Mutating a nanobody against a PPPDE domain-containing protein

Our target is a PPPDE domain-containing protein from Herpotrichiellaceae.

Target sequence: MAMMTVYEVQYTRLPAFHAAIYIQRDEAGGLLYHAVGSGVAGFQYEACATKRPQKTRSFYRMWPKGRVAVQDLPRVDLICQEVPVPRVQMVSGVHIQRDCRHWVYEALKDLRAAGVLQEISQKQ

Starting nanobody, numbered sequentially along the chain: EVQLVESGGGQVETGGSLRLSCQASGSLSVLSFVAWFRQRPGKEREFVATISIRDGTTTYGSSVKGRFTISRDNAKSTVYLQMNSLKPEDTAVYYCYAFGRPFESWGQGTQVTVSS

Here is the predicted structure of the unmutated complex.
Amino acid sequence: MAMMTVYEVQYTRLPAFHAAIYIQRDEAGGLLYHAVGSGVAGFQYEACATKRPQKTRSFYRMWPKGRVAVQDLPRVDLICQEVPVPRVQMVSGVHIQRDCRHWVYEALKDLRAAGVLQEISQKQ
Amino acid sequence: EVQLVESGGGQVETGGSLRLSCQASGSLSVLSFVAWFRQRPGKEREFVATISIRDGTTTYGSSVKGRFTISRDNAKSTVYLQMNSLKPEDTAVYYCYAFGRPFESWGQGTQVTVSS
């Protein structure tokens, strides 16, 4: 079963960072999953092909988060489409600003719960 | 937790039609989407079709687009896969899959056999 490494990737976007989920398919690059936009303009989910994040000028850092089987790629997109995109909300009287980093956290959590994202501890 | 039961599988001739049903144990409204996958003999499981519960948007795998239709009946808590113009390569076990945060569920599968 062919497995691909899943990463959280961050790019510089002053005054903060943009975060995404990246799945490396081959030496040239892979697939990117993220919430694009801003709190003011609104966010939308996007999945797209990309070159390796390290080759992007704004690349800041990335970490492996797990592995996914090639046959599960359609479920990655389907699950990510259903993760609520970020917006400002009130929780217990406190304004909570969710952004693309919160989206990535929630998406990874859902992918793991669905058994699509397998832990790195699966013995590399 | 939502349980899924598929039905409607069987044997059919090339060019024929079948309708698969996937009945959920509870309201579809707790789900985000329902999808059909299939596993052809000697192959890995592959995507067939999906329907978003929130807005009804449908998406199809390239090998079935134009021939298969996914739909739902919220009152019966059921999702359907209408399969037309069936070919021998559509022979597979068909699985219903549901996702709703925080859970997922697979049905047990139903066999579809398309004869020459």

Every structure and binding effect here is a computational prediction, not a laboratory measurement.

Variant 1. We take the starting nanobody as our template and make S32H in CDR1, where the serine rests against the target's E82. With this mutation, predicted affinity climbs, and H32 joins the template. The histidine touches the same glutamate, and its larger polar ring probably covers it better.

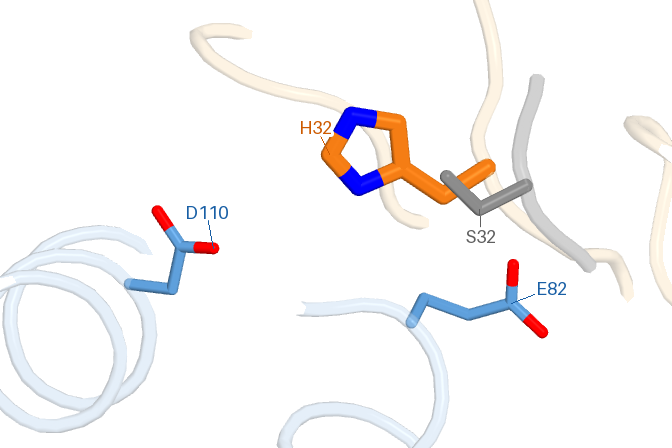
S32H beside target E82 and D110, with the old side chain gray, the new one orange and target residues blue. Here and below, any dashes link polar atoms that lie close in one sampled model; some don't hold up in repeat predictions, and the text doesn't count them.

Variant 2. Next comes R54N in CDR2, where the arginine forms a salt bridge with target E82. Following this mutation, the target is predicted to be bound far worse than by the template. No reliable pose emerges, perhaps because a short, neutral asparagine cannot replace that charge pairing.

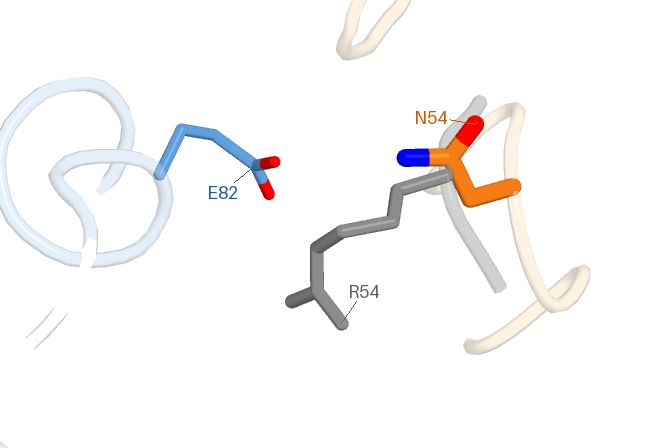
R54N with target E82.

Variant 3. In CDR3, E104 pairs with the target's R75 and leans on A114. With E104K installed, the model expects a much inferior binder. It cannot place the nanobody with confidence. A lysine beside R75 would plausibly turn attraction into repulsion.

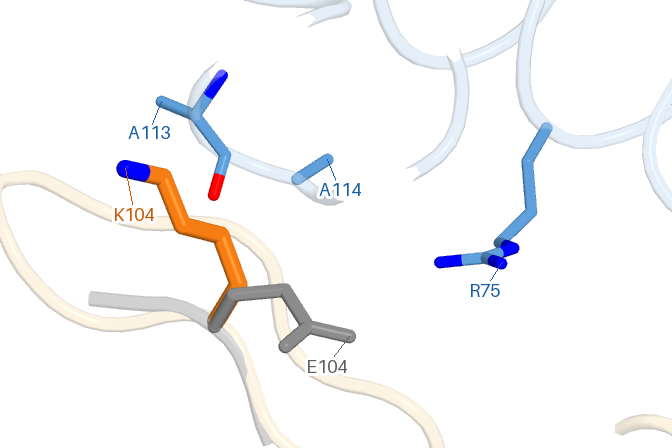
E104K overlaid on the template's pose, with target R75, A113 and A114.

Variant 4. Now consider P102G, at a CDR3 proline with no lasting target contact. The model suggests that this leaves affinity far lower than before. The pose becomes uncertain. Contacts offer no explanation, but proline stiffens a backbone and glycine frees it, so the loop may lose a useful shape.

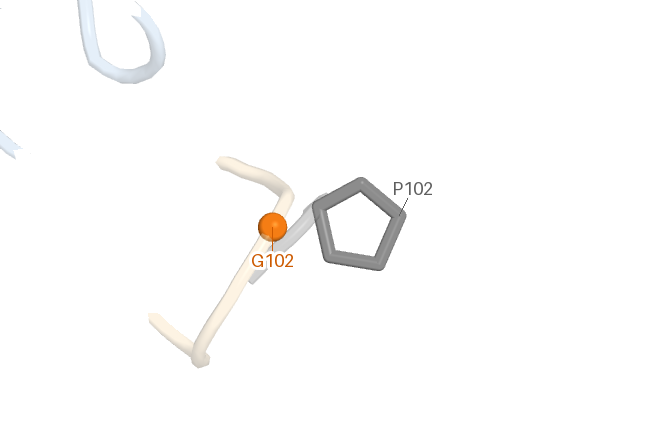
P102G, with no target residue near enough to draw.

Variant 5. D55 in CDR2 also has no steady partner on the target. Once D55S is made, the binder is expected to grip much more tightly, and we carry S55 forward. The serine makes no steady contact either. Elsewhere, the binder's R101 gains packing on target K109 and A113, while its F37 leaves R75. Removing a negative charge may suit an acidic patch of the target, though that is only an inference.

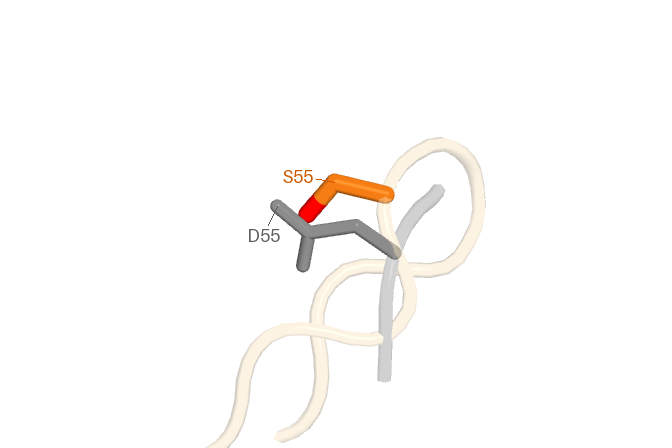
D55S, with no target residue within drawing range.

Variant 6. We return to H32, which lies against target E82, and try H32A. The predicted effect on binding is negative. Alanine still reaches E82, but the binder's F33 loses that residue and its F99 loses A113, while F37 and F47 pick up R75 and P74. As with serine, a small side chain seems to serve less well here.

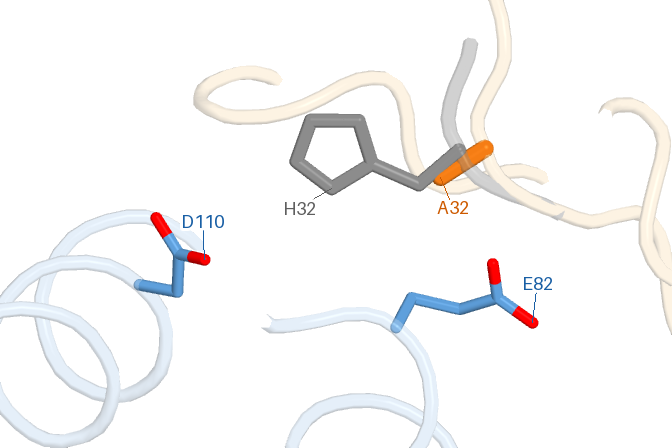
H32A near target E82 and D110.

Variant 7. Here we combine F33L and Y97F. F33 in CDR1 covers target L78, I79 and E82, and Y97 in CDR3 lies against R75 and hydrogen-bonds to it. Where both mutations are made, modelled affinity drops steeply. No dependable pose remains. We have removed an aromatic ring and a hydroxyl together, so this variant cannot divide the blame.

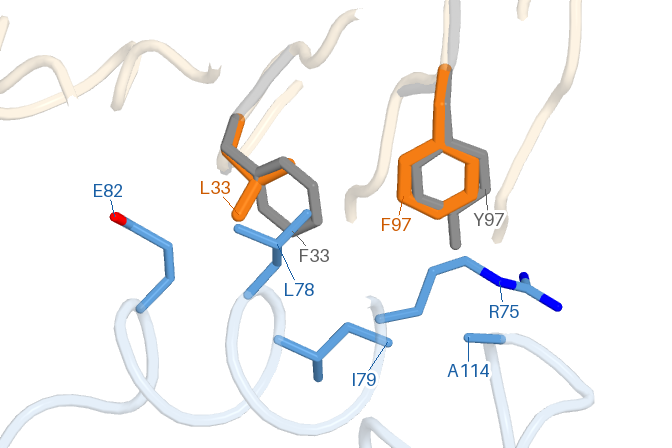
F33L and Y97F overlaid on the template's pose, with target R75, L78, I79, E82 and A114.

Variant 8. Now we pair F33H, at that same ring, with S52R, at a CDR2 serine hydrogen-bonded to target E82. Following these mutations, the target is expected to be bound far worse. The pose shifts. H33 hydrogen-bonds to Q81 and E82 but loses I79, and R52 forms a salt bridge with E82. The binder's F37 and F47 slide off L78, and its Y97 loses the hydrogen bond to R75. The new polar contacts apparently cannot repay these losses, whichever mutation causes them.

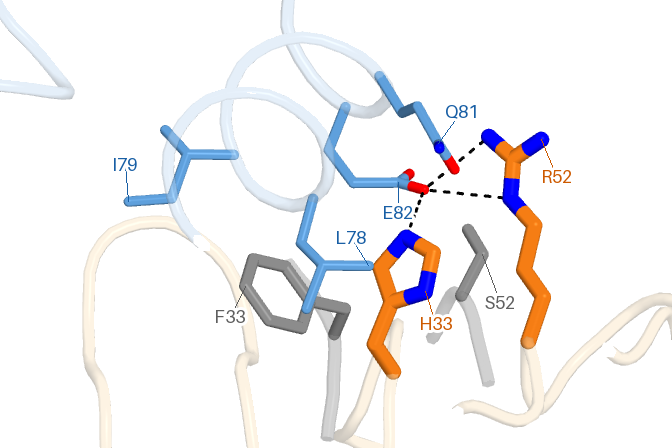
F33H and S52R with target L78, I79, Q81 and E82.

Variant 9. R101 in CDR3 forms salt bridges with target E106 and D110, and touches A113 and the like-charged K109. With R101M installed, we get a far inferior binder in the prediction. Methionine packs against K109, D110 and A113, but the salt bridges are gone. Charge, then, seems to matter more here than bulk.

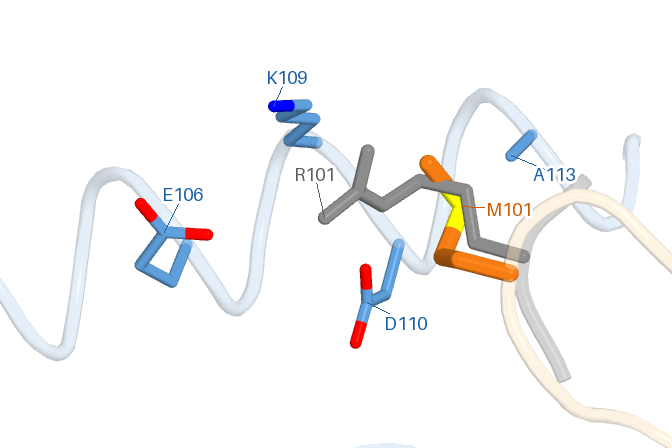
R101M among target E106, K109, D110 and A113.

Variant 10. We try Y97F alone, at the tyrosine that packs against and hydrogen-bonds to target R75. The model suggests that this leaves affinity much lower than before. It finds no convincing pose. Only the hydroxyl has gone, which points to that hydrogen bond as an anchor.

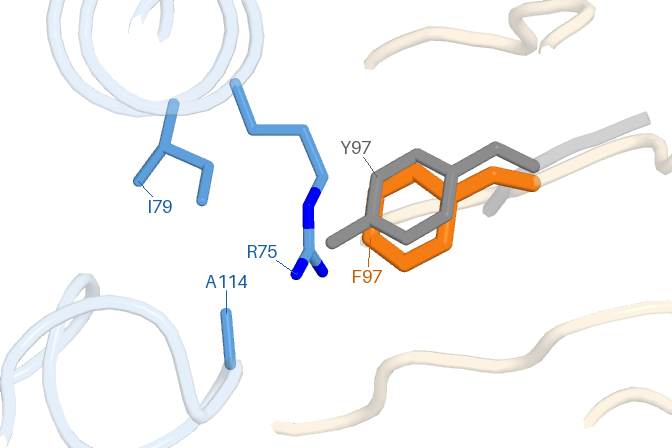
Y97F with target R75, I79 and A114.

Variant 11. F99 in CDR3 sits against target I79, D110, A113 and A114. Once F99L is made, the binder is predicted to grip far more loosely. Its placement is unresolved. Leucine is still hydrophobic, but it may not span this patch as the flat ring does.

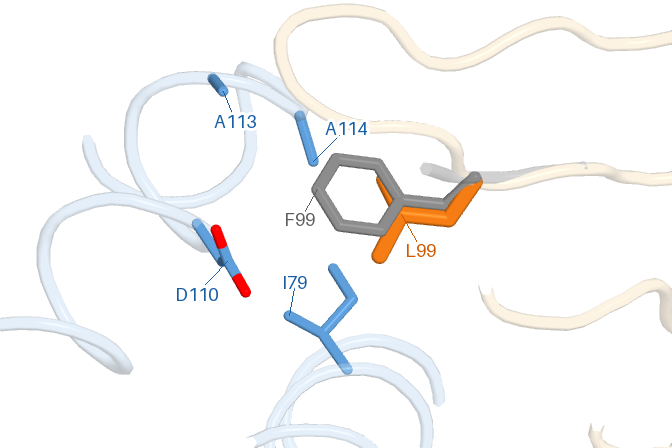
F99L overlaid on the template's pose, with target I79, D110, A113 and A114.

Variant 12. We combine H32Y, at the histidine touching target E82, with R101E, at the arginine paired with E106 and D110. The computed effect on binding is strongly negative. There is no trustworthy pose. A glutamate facing acidic residues is the natural suspect, given R101M, but we cannot judge the tyrosine separately.

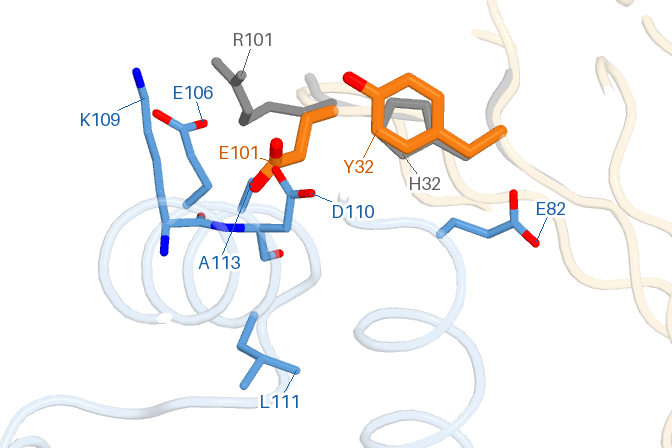
H32Y and R101E overlaid on the template's pose, with target residues including E82, E106, K109 and D110.

Variant 13. Back at E104, with its salt bridge to target R75 and its packing on A114, we make E104N. With this mutation, predicted affinity rises, and N104 enters the template. Asparagine keeps the packing and hydrogen-bonds to the backbone of A114. The salt bridge is evidently dispensable: an amide can donate to a backbone carbonyl without bringing lysine's positive charge near R75.

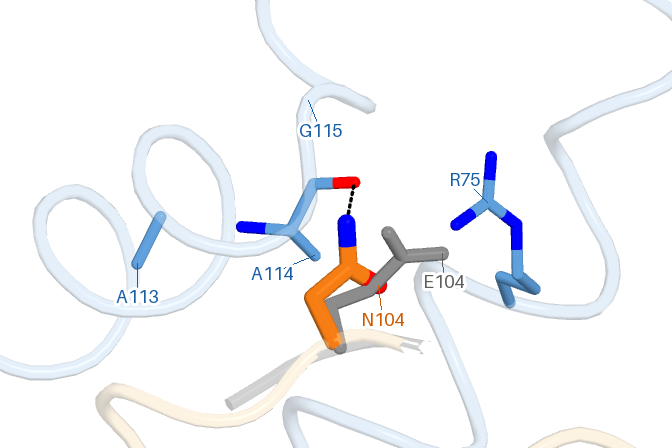
E104N with target R75, A113, A114 and G115.

Variant 14. F99S changes the ring that covers target I79, D110, A113 and A114. Following this mutation, the target is predicted to be bound about as well as by the template, and we keep F99. The pose, however, is different, with S99 hydrogen-bonded to target D77. This tells us little about whether serine suits the original site.

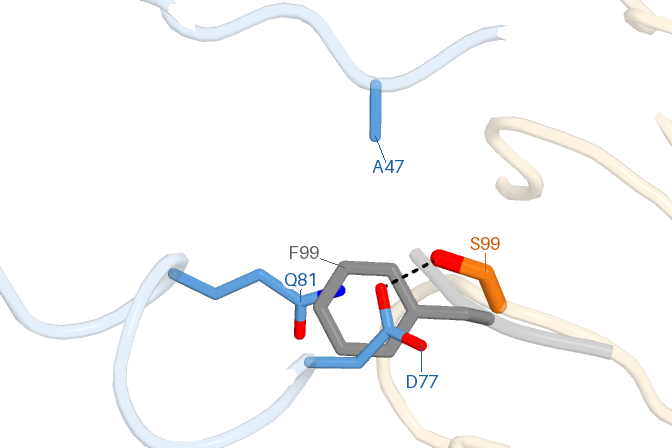
F99S with target A47, D77 and Q81, the earlier binder overlaid on the new pose.

Variant 15. N104 touches target A114 and hydrogen-bonds to its backbone. With N104Q installed, the model expects an inferior binder. Glutamine keeps the packing but loses the hydrogen bond, probably because the extra methylene carries its amide out of position.

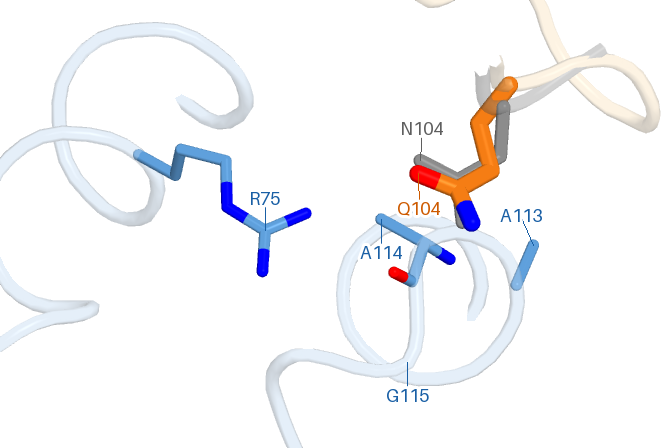
N104Q with target R75, A113, A114 and G115.

Variant 16. We try F99Q, again at the ring lying on target I79, D110, A113 and A114. The model suggests that this leaves affinity far below the template's. No pose is well supported. Leucine, serine and glutamine all fail to hold the original arrangement, which suggests that it depends on an aromatic ring here.

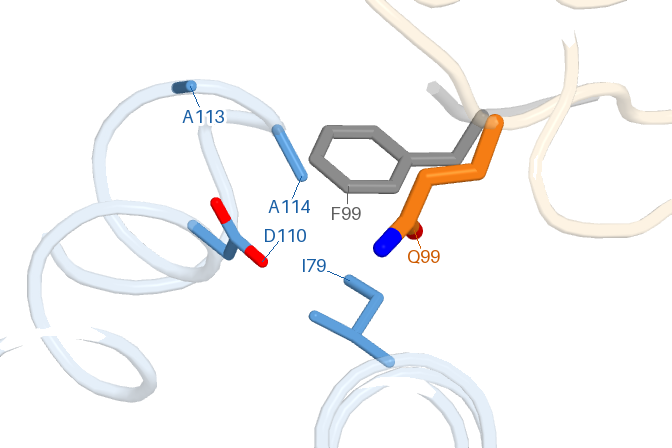
F99Q overlaid on the template's pose, with target I79, D110, A113 and A114.

Variant 17. We revisit Y97F, at the tyrosine hydrogen-bonded to target R75, now with N104 in the template. Once it is made, the binder is expected to grip much more loosely. This time we have a pose to inspect. F97 still lies against R75 but cannot hydrogen-bond, and the binder's R101 and N104 lose their A113 contact and A114 backbone bond, respectively. The hydroxyl may help seat the whole loop.

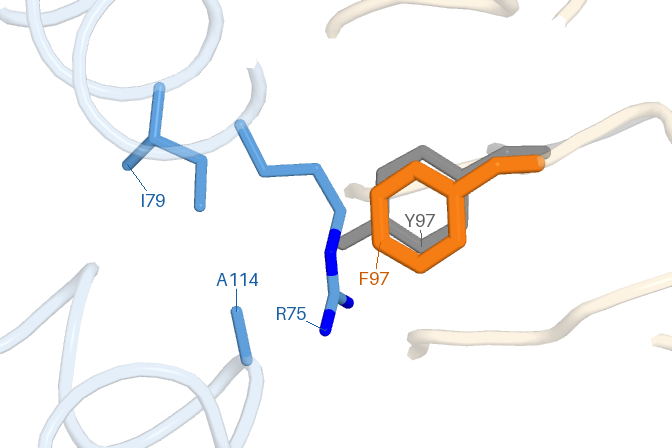
Y97F beside target R75, I79 and A114.

Variant 18. We combine F99Y and G100R in CDR3. F99 covers target I79, D110, A113 and A114, while G100 has no steady contact. The predicted effect on binding is positive, and both mutations are kept. Y99 packs on I79 and E82, and R100 finds no lasting partner. The binder's framework R45 now engages target Q71 and forms a salt bridge with D72. Meanwhile its F33 leaves I79, F37 leaves L78, and S52 loses its bond to E82. The new framework contacts may explain the gain, but neither mutation can take sole credit.

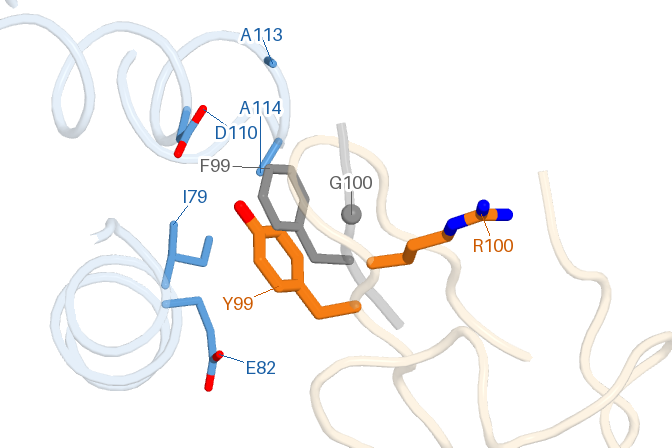
F99Y and G100R with target I79, E82, D110, A113 and A114.

That gives us our best design, carrying S32H, D55S, F99Y, G100R and E104N. It has a confidently modelled interface and is predicted to bind far better than the starting nanobody.

Final sequence: EVQLVESGGGQVETGGSLRLSCQASGSLSVLHFVAWFRQRPGKEREFVATISIRSGTTTYGSSVKGRFTISRDNAKSTVYLQMNSLKPEDTAVYYCYAYRRPFNSWGQGTQVTVSS

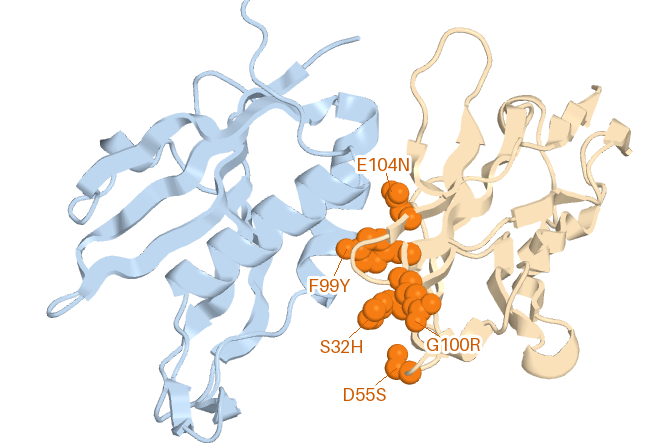
The final complex, with the target pale blue, the binder pale orange and the mutated side chains as orange spheres.

So what does this target want? The predictions favor a binder that covers the helical surface from Q71 to E82 and reaches across to E106, D110 and A114. Target R75 wants the hydroxyl of the binder's Y97, with F37 and W106 packed nearby. Target E106 and D110 want a positive charge, supplied by R101. The hydrophobic P74, L78 and I79 are covered by the binder's F33, F47, T50 and an aromatic residue at 99, while its R45 meets target Q71 and D72.

Around that core, the predictions favor histidine at binder position 32 and serine over aspartate at 55. At 104 they favor asparagine, whose short amide hydrogen-bonds to target R75 in the final model. They argue against lysine at 104, glycine at 102, and loss of the hydroxyl at 97 or the charge at 101. They also disfavor asparagine at 54, although R54 makes no steady contact in the final complex. Finally, they caution against trading the packing on target L78 and I79 for extra polar contacts.